The target is the anti-sigma F factor of an unclassified Candidatus Epulonipiscium, possibly a single domain of it.

Target sequence: MVSNQMDIKFKSISSNNSFARAVVGAFLAQLDPTVEQIYDIKMAVSEAVTNAIIHGYNENEDNWVELICRYEQDETGSDVVIEVIDTGCGIENLDQARCEMFSSTAERAGLGFTVMEAVVDKVDIMSKLGEGTRVALHTRLTA

Starting binder sequence: MIVDQVTAQREHDGVLYISVERFYFDDDTTDEERREAADEAFEEFKERVGDNEGVKIASVRELPPSERPRR

Predicted starting complex, target first:
Amino acid sequence: MVSNQMDIKFKSISSNNSFARAVVGAFLAQLDPTVEQIYDIKMAVSEAVTNAIIHGYNENEDNWVELICRYEQDETGSDVVIEVIDTGCGIENLDQARCEMFSSTAERAGLGFTVMEAVVDKVDIMSKLGEGTRVALHTRLTA
Amino acid sequence: MIVDQVTAQREHDGVLYISVERFYFDDDTTDEERREAADEAFEEFKERVGDNEGVKIASVRELPPSERPRR
């Protein structure tokens, strides 16, 4: 079994969304993913990072986003986990989270959660009001 | 292939947990086996968030072919 991990932090500047996508793409290239697999992962990462910058920090650029990407390879494929962590305001309540997560017609301002759940196998969110949010994206890549 | 989406969420004391997970089954998988998988996911979620009240929504939805993941 092969395991690997990276952990980076970058400023909550909107241009760092493309940086995060590029870093994740470069890191996971080691798994030889298909074009579709890497595209889907980058989309999910983009939405999670956007949530941290826009919703978590209200576009205040004097903050940090932590990005963790890890994988474990076995004989049939690779288990990938990507975490995006902010220490921002947190998600206020289930009604807001539900509009962003569970209804395609609720894609007003929070389309990222719907996109994430559509392209990865599992999305876990933990949010503490006033302390921040952690989004964990789980997907298995098979050849 | 059958794809079920299991959703669980809990809000308590300003802490929010949400889990959305998809499960993939062979076409011959029984309804009871699918239900058991969802029940195990709900139990795992409850263990992770603790033994507190506040679980607000827990649901299972079979995804129609138009919403199923593609390669």
């Amino acid at each position: 079994m092969v395991s690997n991990q990276m952990d980076i932090k970058f400023k909550s500047i909107s241009s760092n969304n493309s940086f995060a996508r590029a870093v994740v793409g470069a890191f996971l290239a080691q798994l030889d993913p298909t074009v579709e697999q890497i595209y889907d992962i980058k989309m999910a990462v983009s939405e999670a990072v956007t949530n941290a910058i826009i919703h978590g920090y209200n576009e205040n650029e004097d903050n940090w986003v932590e990005l963790i990407c890890r994988y474990e390879q076995d004989e049939t494929g690779s288990d990938v986990v990507i975490e995006v962590i902010d220490t921002g305001c947190g998600i206020e309540n289930l009604d807001q989270a539900r509009c962003e997560m569970f209804s395609s017609t609720a894609e007003r301002a929070g389309l990222g959660f719907t996109v994430m759940e559509a392209v990865v196998d599992k999305v876990d969110i933990m949010s503490k009001l006033g302390e921040g949010t952690r989004v964990a994206l789980h997907t298995r890549l098979t050849a | 292939m059958i794809v079920d989406q299991v959703t669980a969420q809990r809000e308590h004391d300003g802490v929010l947990y949400i889990s959305v997970e998809r499960f993939y089954f062979d076409d011959d998988t029984t309804d009871e086996e699918r239900r058991e998988a969802a029940d195990e996911a709900f139990e795992e979620f409850k263990e992770r968030v603790g033994d507190n009240e506040g679980v607000k929504i827990a649901s299972v939805r079979e995804l129609p072919p138009s919403e199923r993941p593609r390669r």

All structures and binding effects here are predicted by a model, and none is an experimental result.

Q: In the binder's second strand, L16 rests against target I91 and L94, V20 against target M101 and E117, and E21 against target K122. What do L16S, V20K and E21K do together?

A: Computed binding goes down sharply, so the starting sequence remains the working design. K20 forms a salt bridge with target E117 but loses M101, S16 keeps only a backbone hydrogen bond, and K21 places a positive charge by target K122. Lost hydrophobic contact probably outweighs the new bridge.

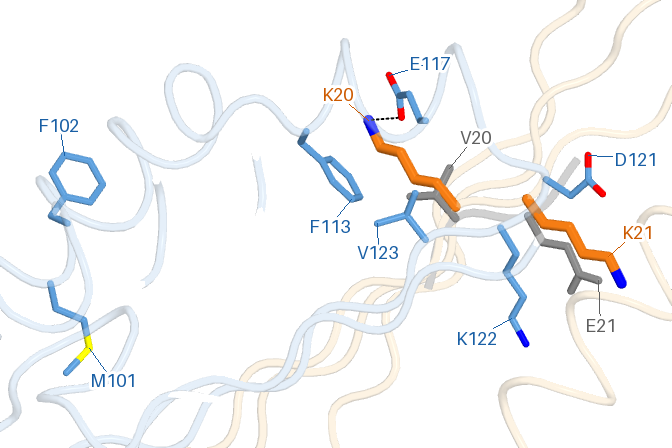
V20K and E21K near target M101, E117 and K122, with old side chains gray, new ones orange and target residues blue. Only one of the repeated predictions is pictured each time, with dashes for its possible hydrogen bonds; the text follows the consensus of the predictions, so the two can differ.

Q: Binder E11, in the first strand, touches target L94, while R22, in the second, bonds backbone to backbone with target D121. How does E11Q with R22W fare?

A: The pair is predicted to be harmless but no help, and is not kept. W22 spreads over target F113, E117 and V120 through V123, and Q11 bonds to the backbone of target E92. However, the binder shifts, with L16 leaving target L94 and V20 leaving target E117, so gains and losses may cancel.

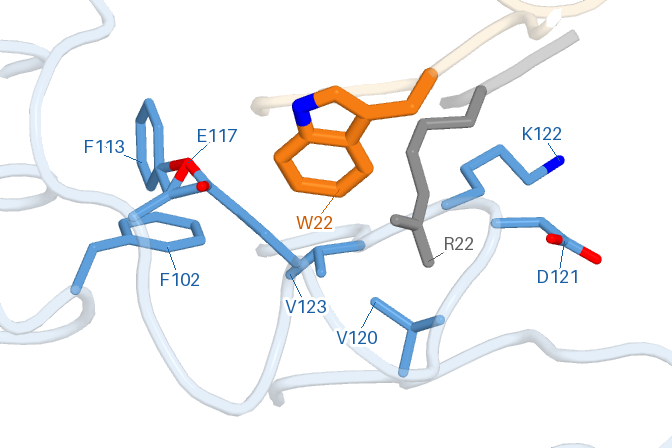
R22W with target F113, E117 and V120 through V123.

Q: Target D124 takes a hydrogen bond from binder S19 and a salt bridge from R48, in the binder's first helix. R48 also lies near the like charge of target K122. What follows from S19A and R48H?

A: The mutant is expected to hurt binding. A19 only grazes the target, and H48 has no lasting contact. Stripping both partners from target D124 is the likely cost.

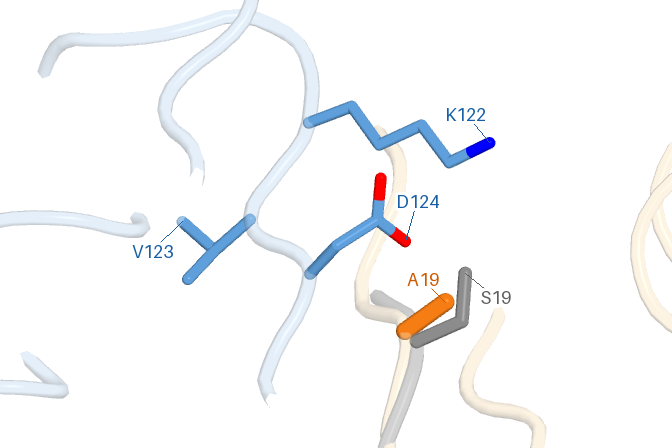
S19A beside target K122, V123 and D124.

Q: With binder E11 on target L94 and S19 bonded to target D124, what is the effect of E11D and S19R?

A: They are predicted to weaken binding. D11 loses contact, and R19 makes a salt bridge with target D124 but also approaches the positive target K122. The binder shifts and L16 comes off target L94. A small serine may fit between these opposite charges better than a long arginine.

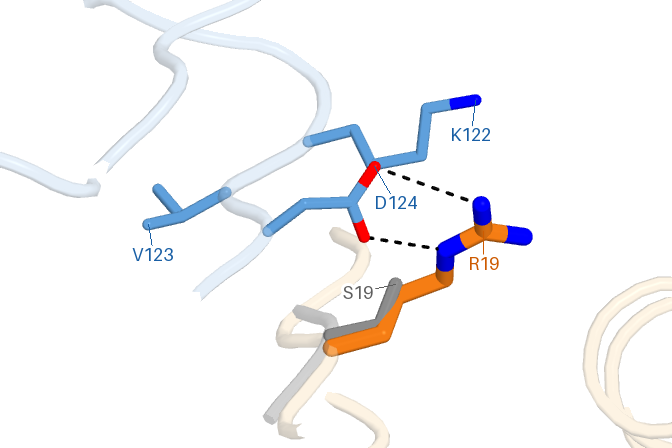
S19R beside target K122, V123 and D124.

Q: Binder E11 meets target L94, E21 meets target K122, and R48 pairs with target D124. What happens with E11L, E21R and R48Y?

A: Computed binding goes down. L11 only brushes target L94, and Y48 only brushes target D124 and M126. R21 still lies against target K122, now with a matching charge. Giving up two favorable charge pairings for little new packing could explain the result.

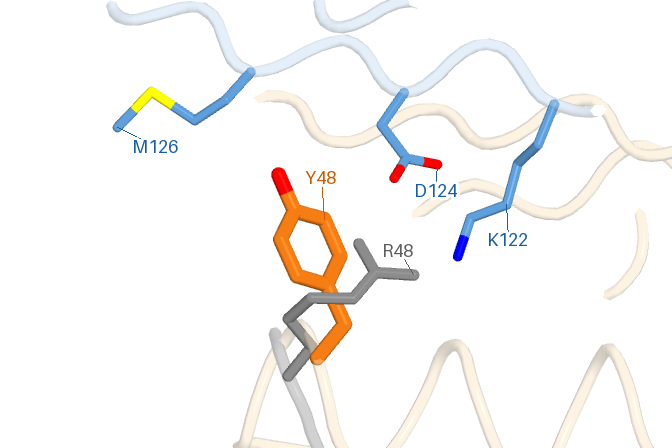
R48Y near target K122, D124 and M126.

Q: Binder E11 and L16 both touch target L94, and L16 also reaches target I91. How does E11Q with L16P compare with the working design?

A: This combination is predicted to be harmful. Q11 makes no steady contact. P16 keeps the backbone bond to target S127 but leans on target K128, abandoning I91 and L94. E11Q was tolerated earlier, so suspicion falls on proline, which generally suits strands poorly.

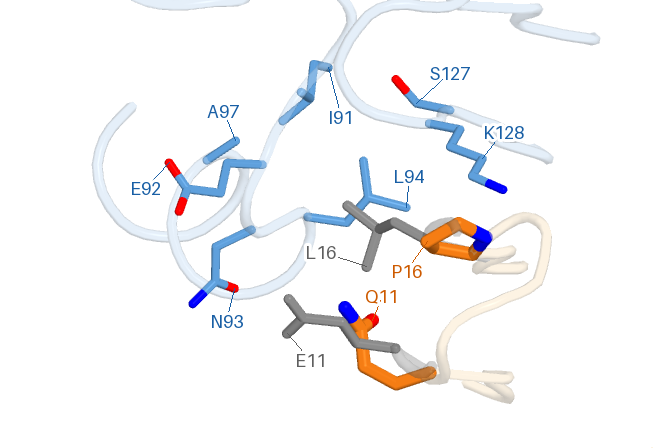
L16P and E11Q near target I91, L94, S127 and K128.

Q: In the first strand, binder Q9 lies against target L94, R98 and F102, and E11 against target L94. What do Q9E and E11L do?

A: Computed binding holds about level, and neither change is kept. E9 retains only target L94, and L11 grazes target E92, while binder E44 gains a salt bridge with target K122. Either the lost contacts matter little or the bridge offsets them.

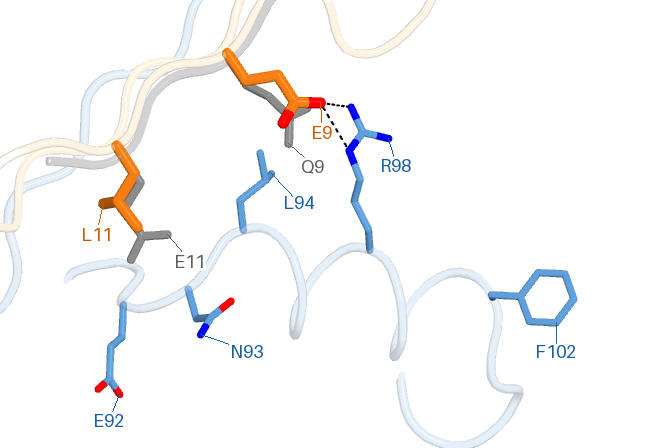
Q9E and E11L near target E92, L94, R98 and F102.

Q: Binder E11 touches target L94, and L16 covers target I91 and L94. What comes of E11D with L16R?

A: The pair is expected to hurt binding. D11 has no stable contact, and R16 retains just the backbone bond to target S127. Like serine and proline, arginine fails to replace leucine's packing, which suggests that this patch favors a hydrophobic partner.

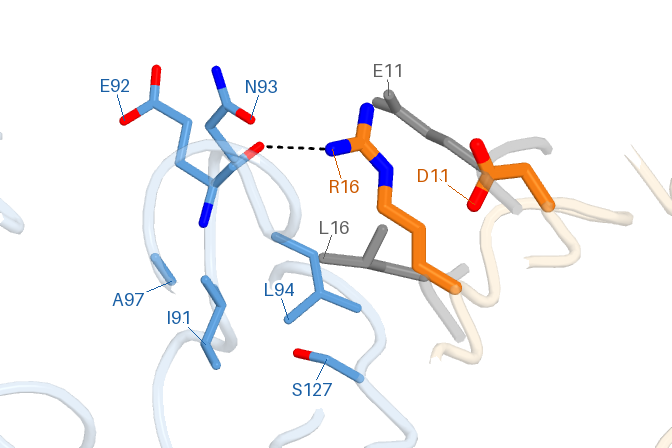
L16R and E11D near target I91, L94 and S127.

Q: Binder I18, in the second strand, shares a backbone hydrogen bond with target I125, and R48 pairs with target D124. What about I18A and R48M?

A: Predicted binding is essentially unchanged, and the working design stays. A18 preserves the backbone bond, M48 lies against target D124, and binder E44 bridges to target K122. Neither the bulk of I18 nor the charge of R48 seems essential.

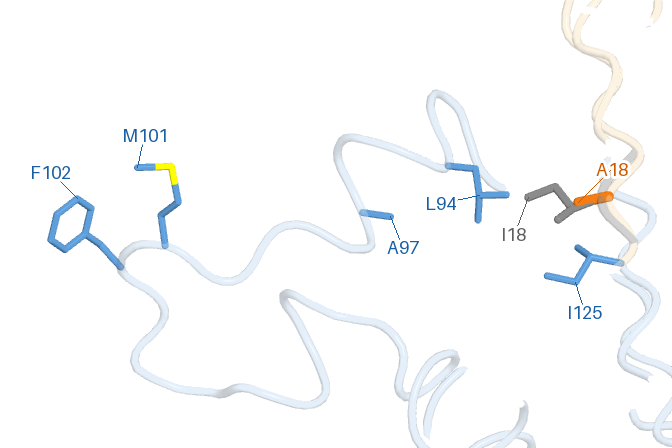
I18A near target L94, F102 and I125.

Q: Binder L16 sits on target I91 and L94, and I18 bonds to the backbone of target I125. How do L16P and I18Q fare?

A: They are predicted to weaken binding greatly. P16 again trades target I91 and L94 for K128. Q18 touches target L94 and hydrogen-bonds to target D95 and R98, yet this mutant does worse than the earlier one with proline. Fitting a long polar side chain here may cost more than its bonds repay.

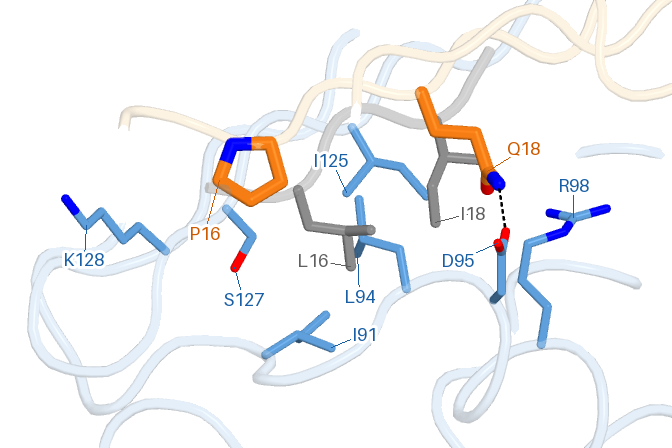
I18Q and L16P near target I91, L94, D95, R98 and I125.

Q: Binder Q9 contacts target L94, R98 and F102, whereas neighboring R10 and the loop residue P69 have no steady contact. What results from Q9R, R10A and P69R?

A: Computed binding goes up, and this mutant becomes the working design. R9 and binder E11 hydrogen-bond to target N93, and L16 moves from target L94 to N93. A10 stays clear, R69 grazes target A118, and binder E44 bridges to target K122. The new polar bonds may contribute, but no single change can be credited.

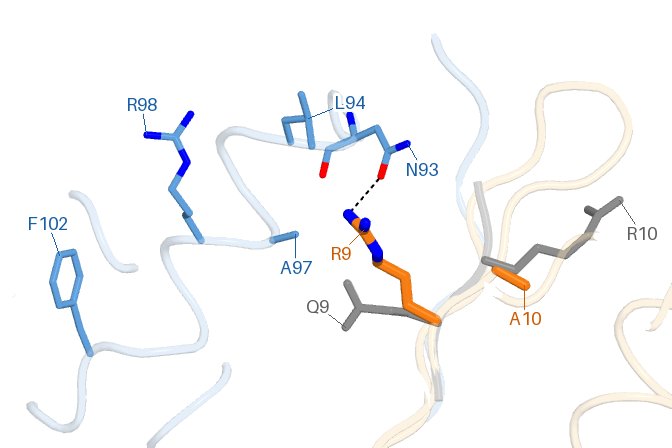
Q9R and R10A near target N93, L94, R98 and F102.

Q: Binder Q5, in the first strand, just brushes target E117, and R48 pairs with target D124 close to K122. What do Q5K and R48W do?

A: They are predicted to strengthen binding, and both join the working design. K5 forms a salt bridge with target E117, and W48 lies across target D124, I125 and M126, although binder E44 loses its bridge. The broad ring may cover this strand better than histidine or tyrosine did, but the gain could also come from K5.

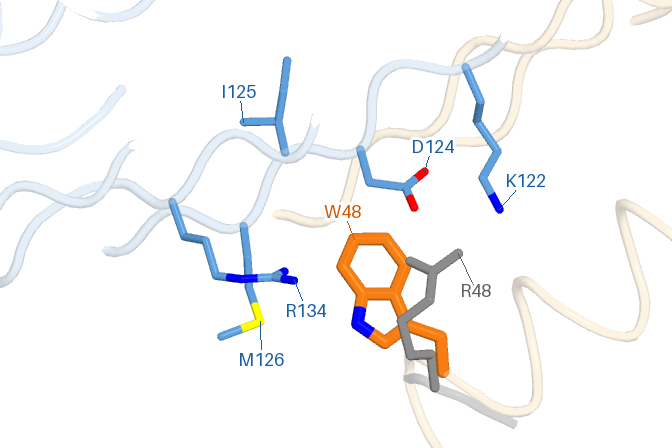
R48W with target K122, D124, I125 and M126.

Q: Binder I18 now touches target F102 as well as bonding to the backbone of target I125, while G54, in a loop, has no steady contact. What is the effect of I18S and G54A?

A: The mutant is predicted to be helpful and becomes the working design. S18 keeps only the backbone bond, A54 makes no contact, and binder R9 gains a salt bridge with target D95. A smaller residue at 18 may let the binder settle, or alanine may stiffen the loop; the contacts do not decide the matter.

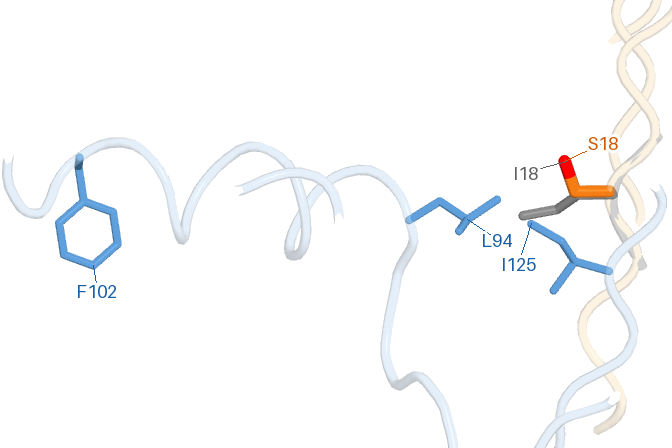
I18S near target L94, F102 and I125.

Q: Binder S18 bonds to the backbone of target I125, and V20 rests on target E117. R22 touches target A118 and bonds to the backbones of target E117 and D121. How do S18N, V20Y and R22Y fare?

A: Computed binding goes down, so the working design stands. N18 reaches target L94 and I125, Y20 lies on target E117 and I125, and Y22 hydrogen-bonds to target E117. Meanwhile, binder R9 and L16 both lose target L94. The added bulk may push them off that patch.

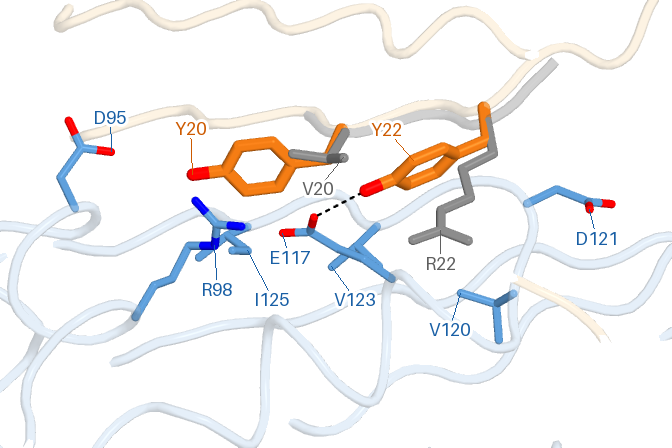
V20Y and R22Y near target E117, D121, V123 and I125.

Q: Binder S18 pairs with the backbone of target I125, and S19 hydrogen-bonds to target D124. What follows from S18D and S19Y?

A: These changes are expected to hurt binding and are dropped. D18 gains a salt bridge with target R98 and touches target L94 and I125, while Y19 rests on target K122 without the bond to D124. Losing that bond, or placing a charge among hydrophobic residues, may be responsible.

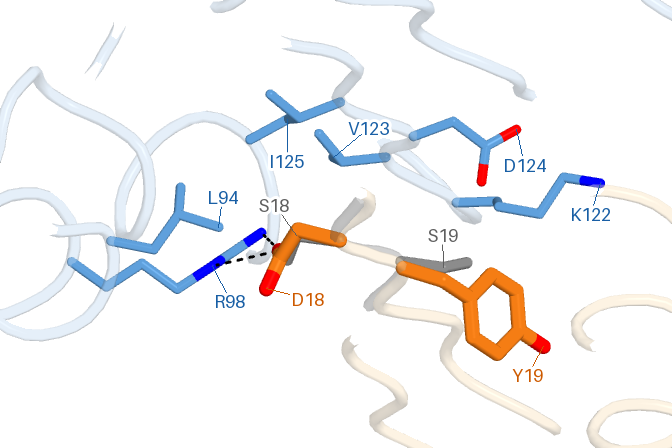
S18D and S19Y near target L94, R98, K122, D124 and I125.

Q: Binder D31 and E43, both in the first helix, have no steady target contact. What do D31L and E43D do?

A: They are predicted to be harmless, without benefit, and are not kept. Neither new residue engages the target, which probably explains why little happens.

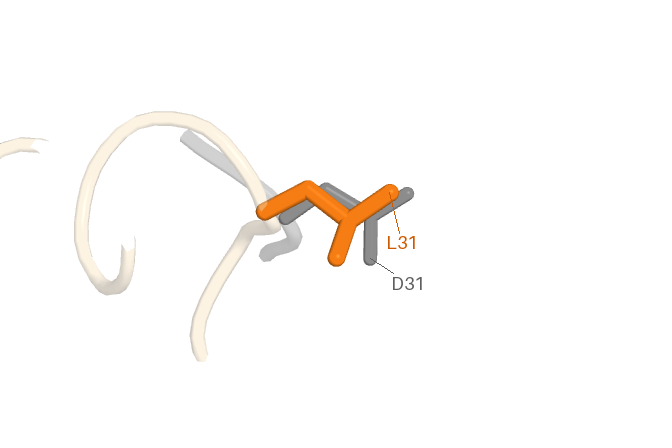
D31L, with no target residue close enough to be drawn.

The best design overall carries Q5K, Q9R, R10A, I18S, R48W, G54A and P69R. Its computed binding is far above that of the start, and its interface is predicted with confidence.

Final binder sequence: MIVDKVTARAEHDGVLYSSVERFYFDDDTTDEERREAADEAFEEFKEWVGDNEAVKIASVRELPPSERRRR

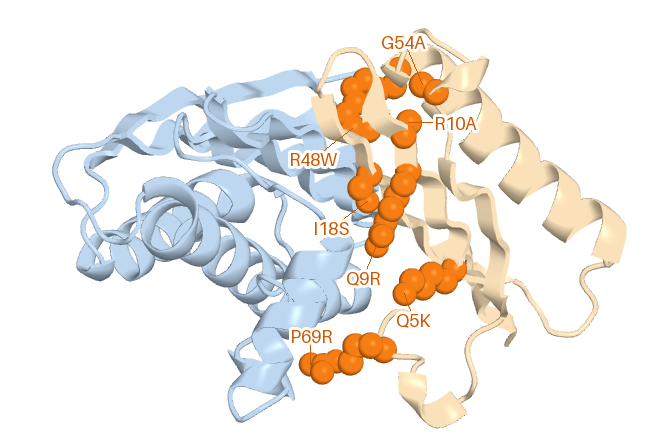
The final complex, with the target pale blue, the binder pale orange and changed side chains as orange spheres.

The predictions favor a binder strand running along the target's D121 to K128 strand, with backbone bonds from binder positions 16, 18, 20 and 22 to target S127, I125, V123 and D121. Along it, they favor hydrophobic leucine at 16 against target L94, a small residue at 18, serine at 19 for target D124, compact valine at 20, and glutamate at 21 beside target K122. Binder V15, Y17 and the aromatic W48 cover target M126. Around this core, the best design sets positive side chains against acidic ones: binder K5 with target E117, R9 with target D95, and R69 with target D40.

Because changes come in groups, these preferences are inferences. The predictions discourage proline or polar residues at binder position 16, polar residues larger than serine at 18, replacing S19, enlarging V20, and a positive charge at 21. A new salt bridge or hydrogen bond does not ensure better computed binding, particularly when it displaces hydrophobic packing.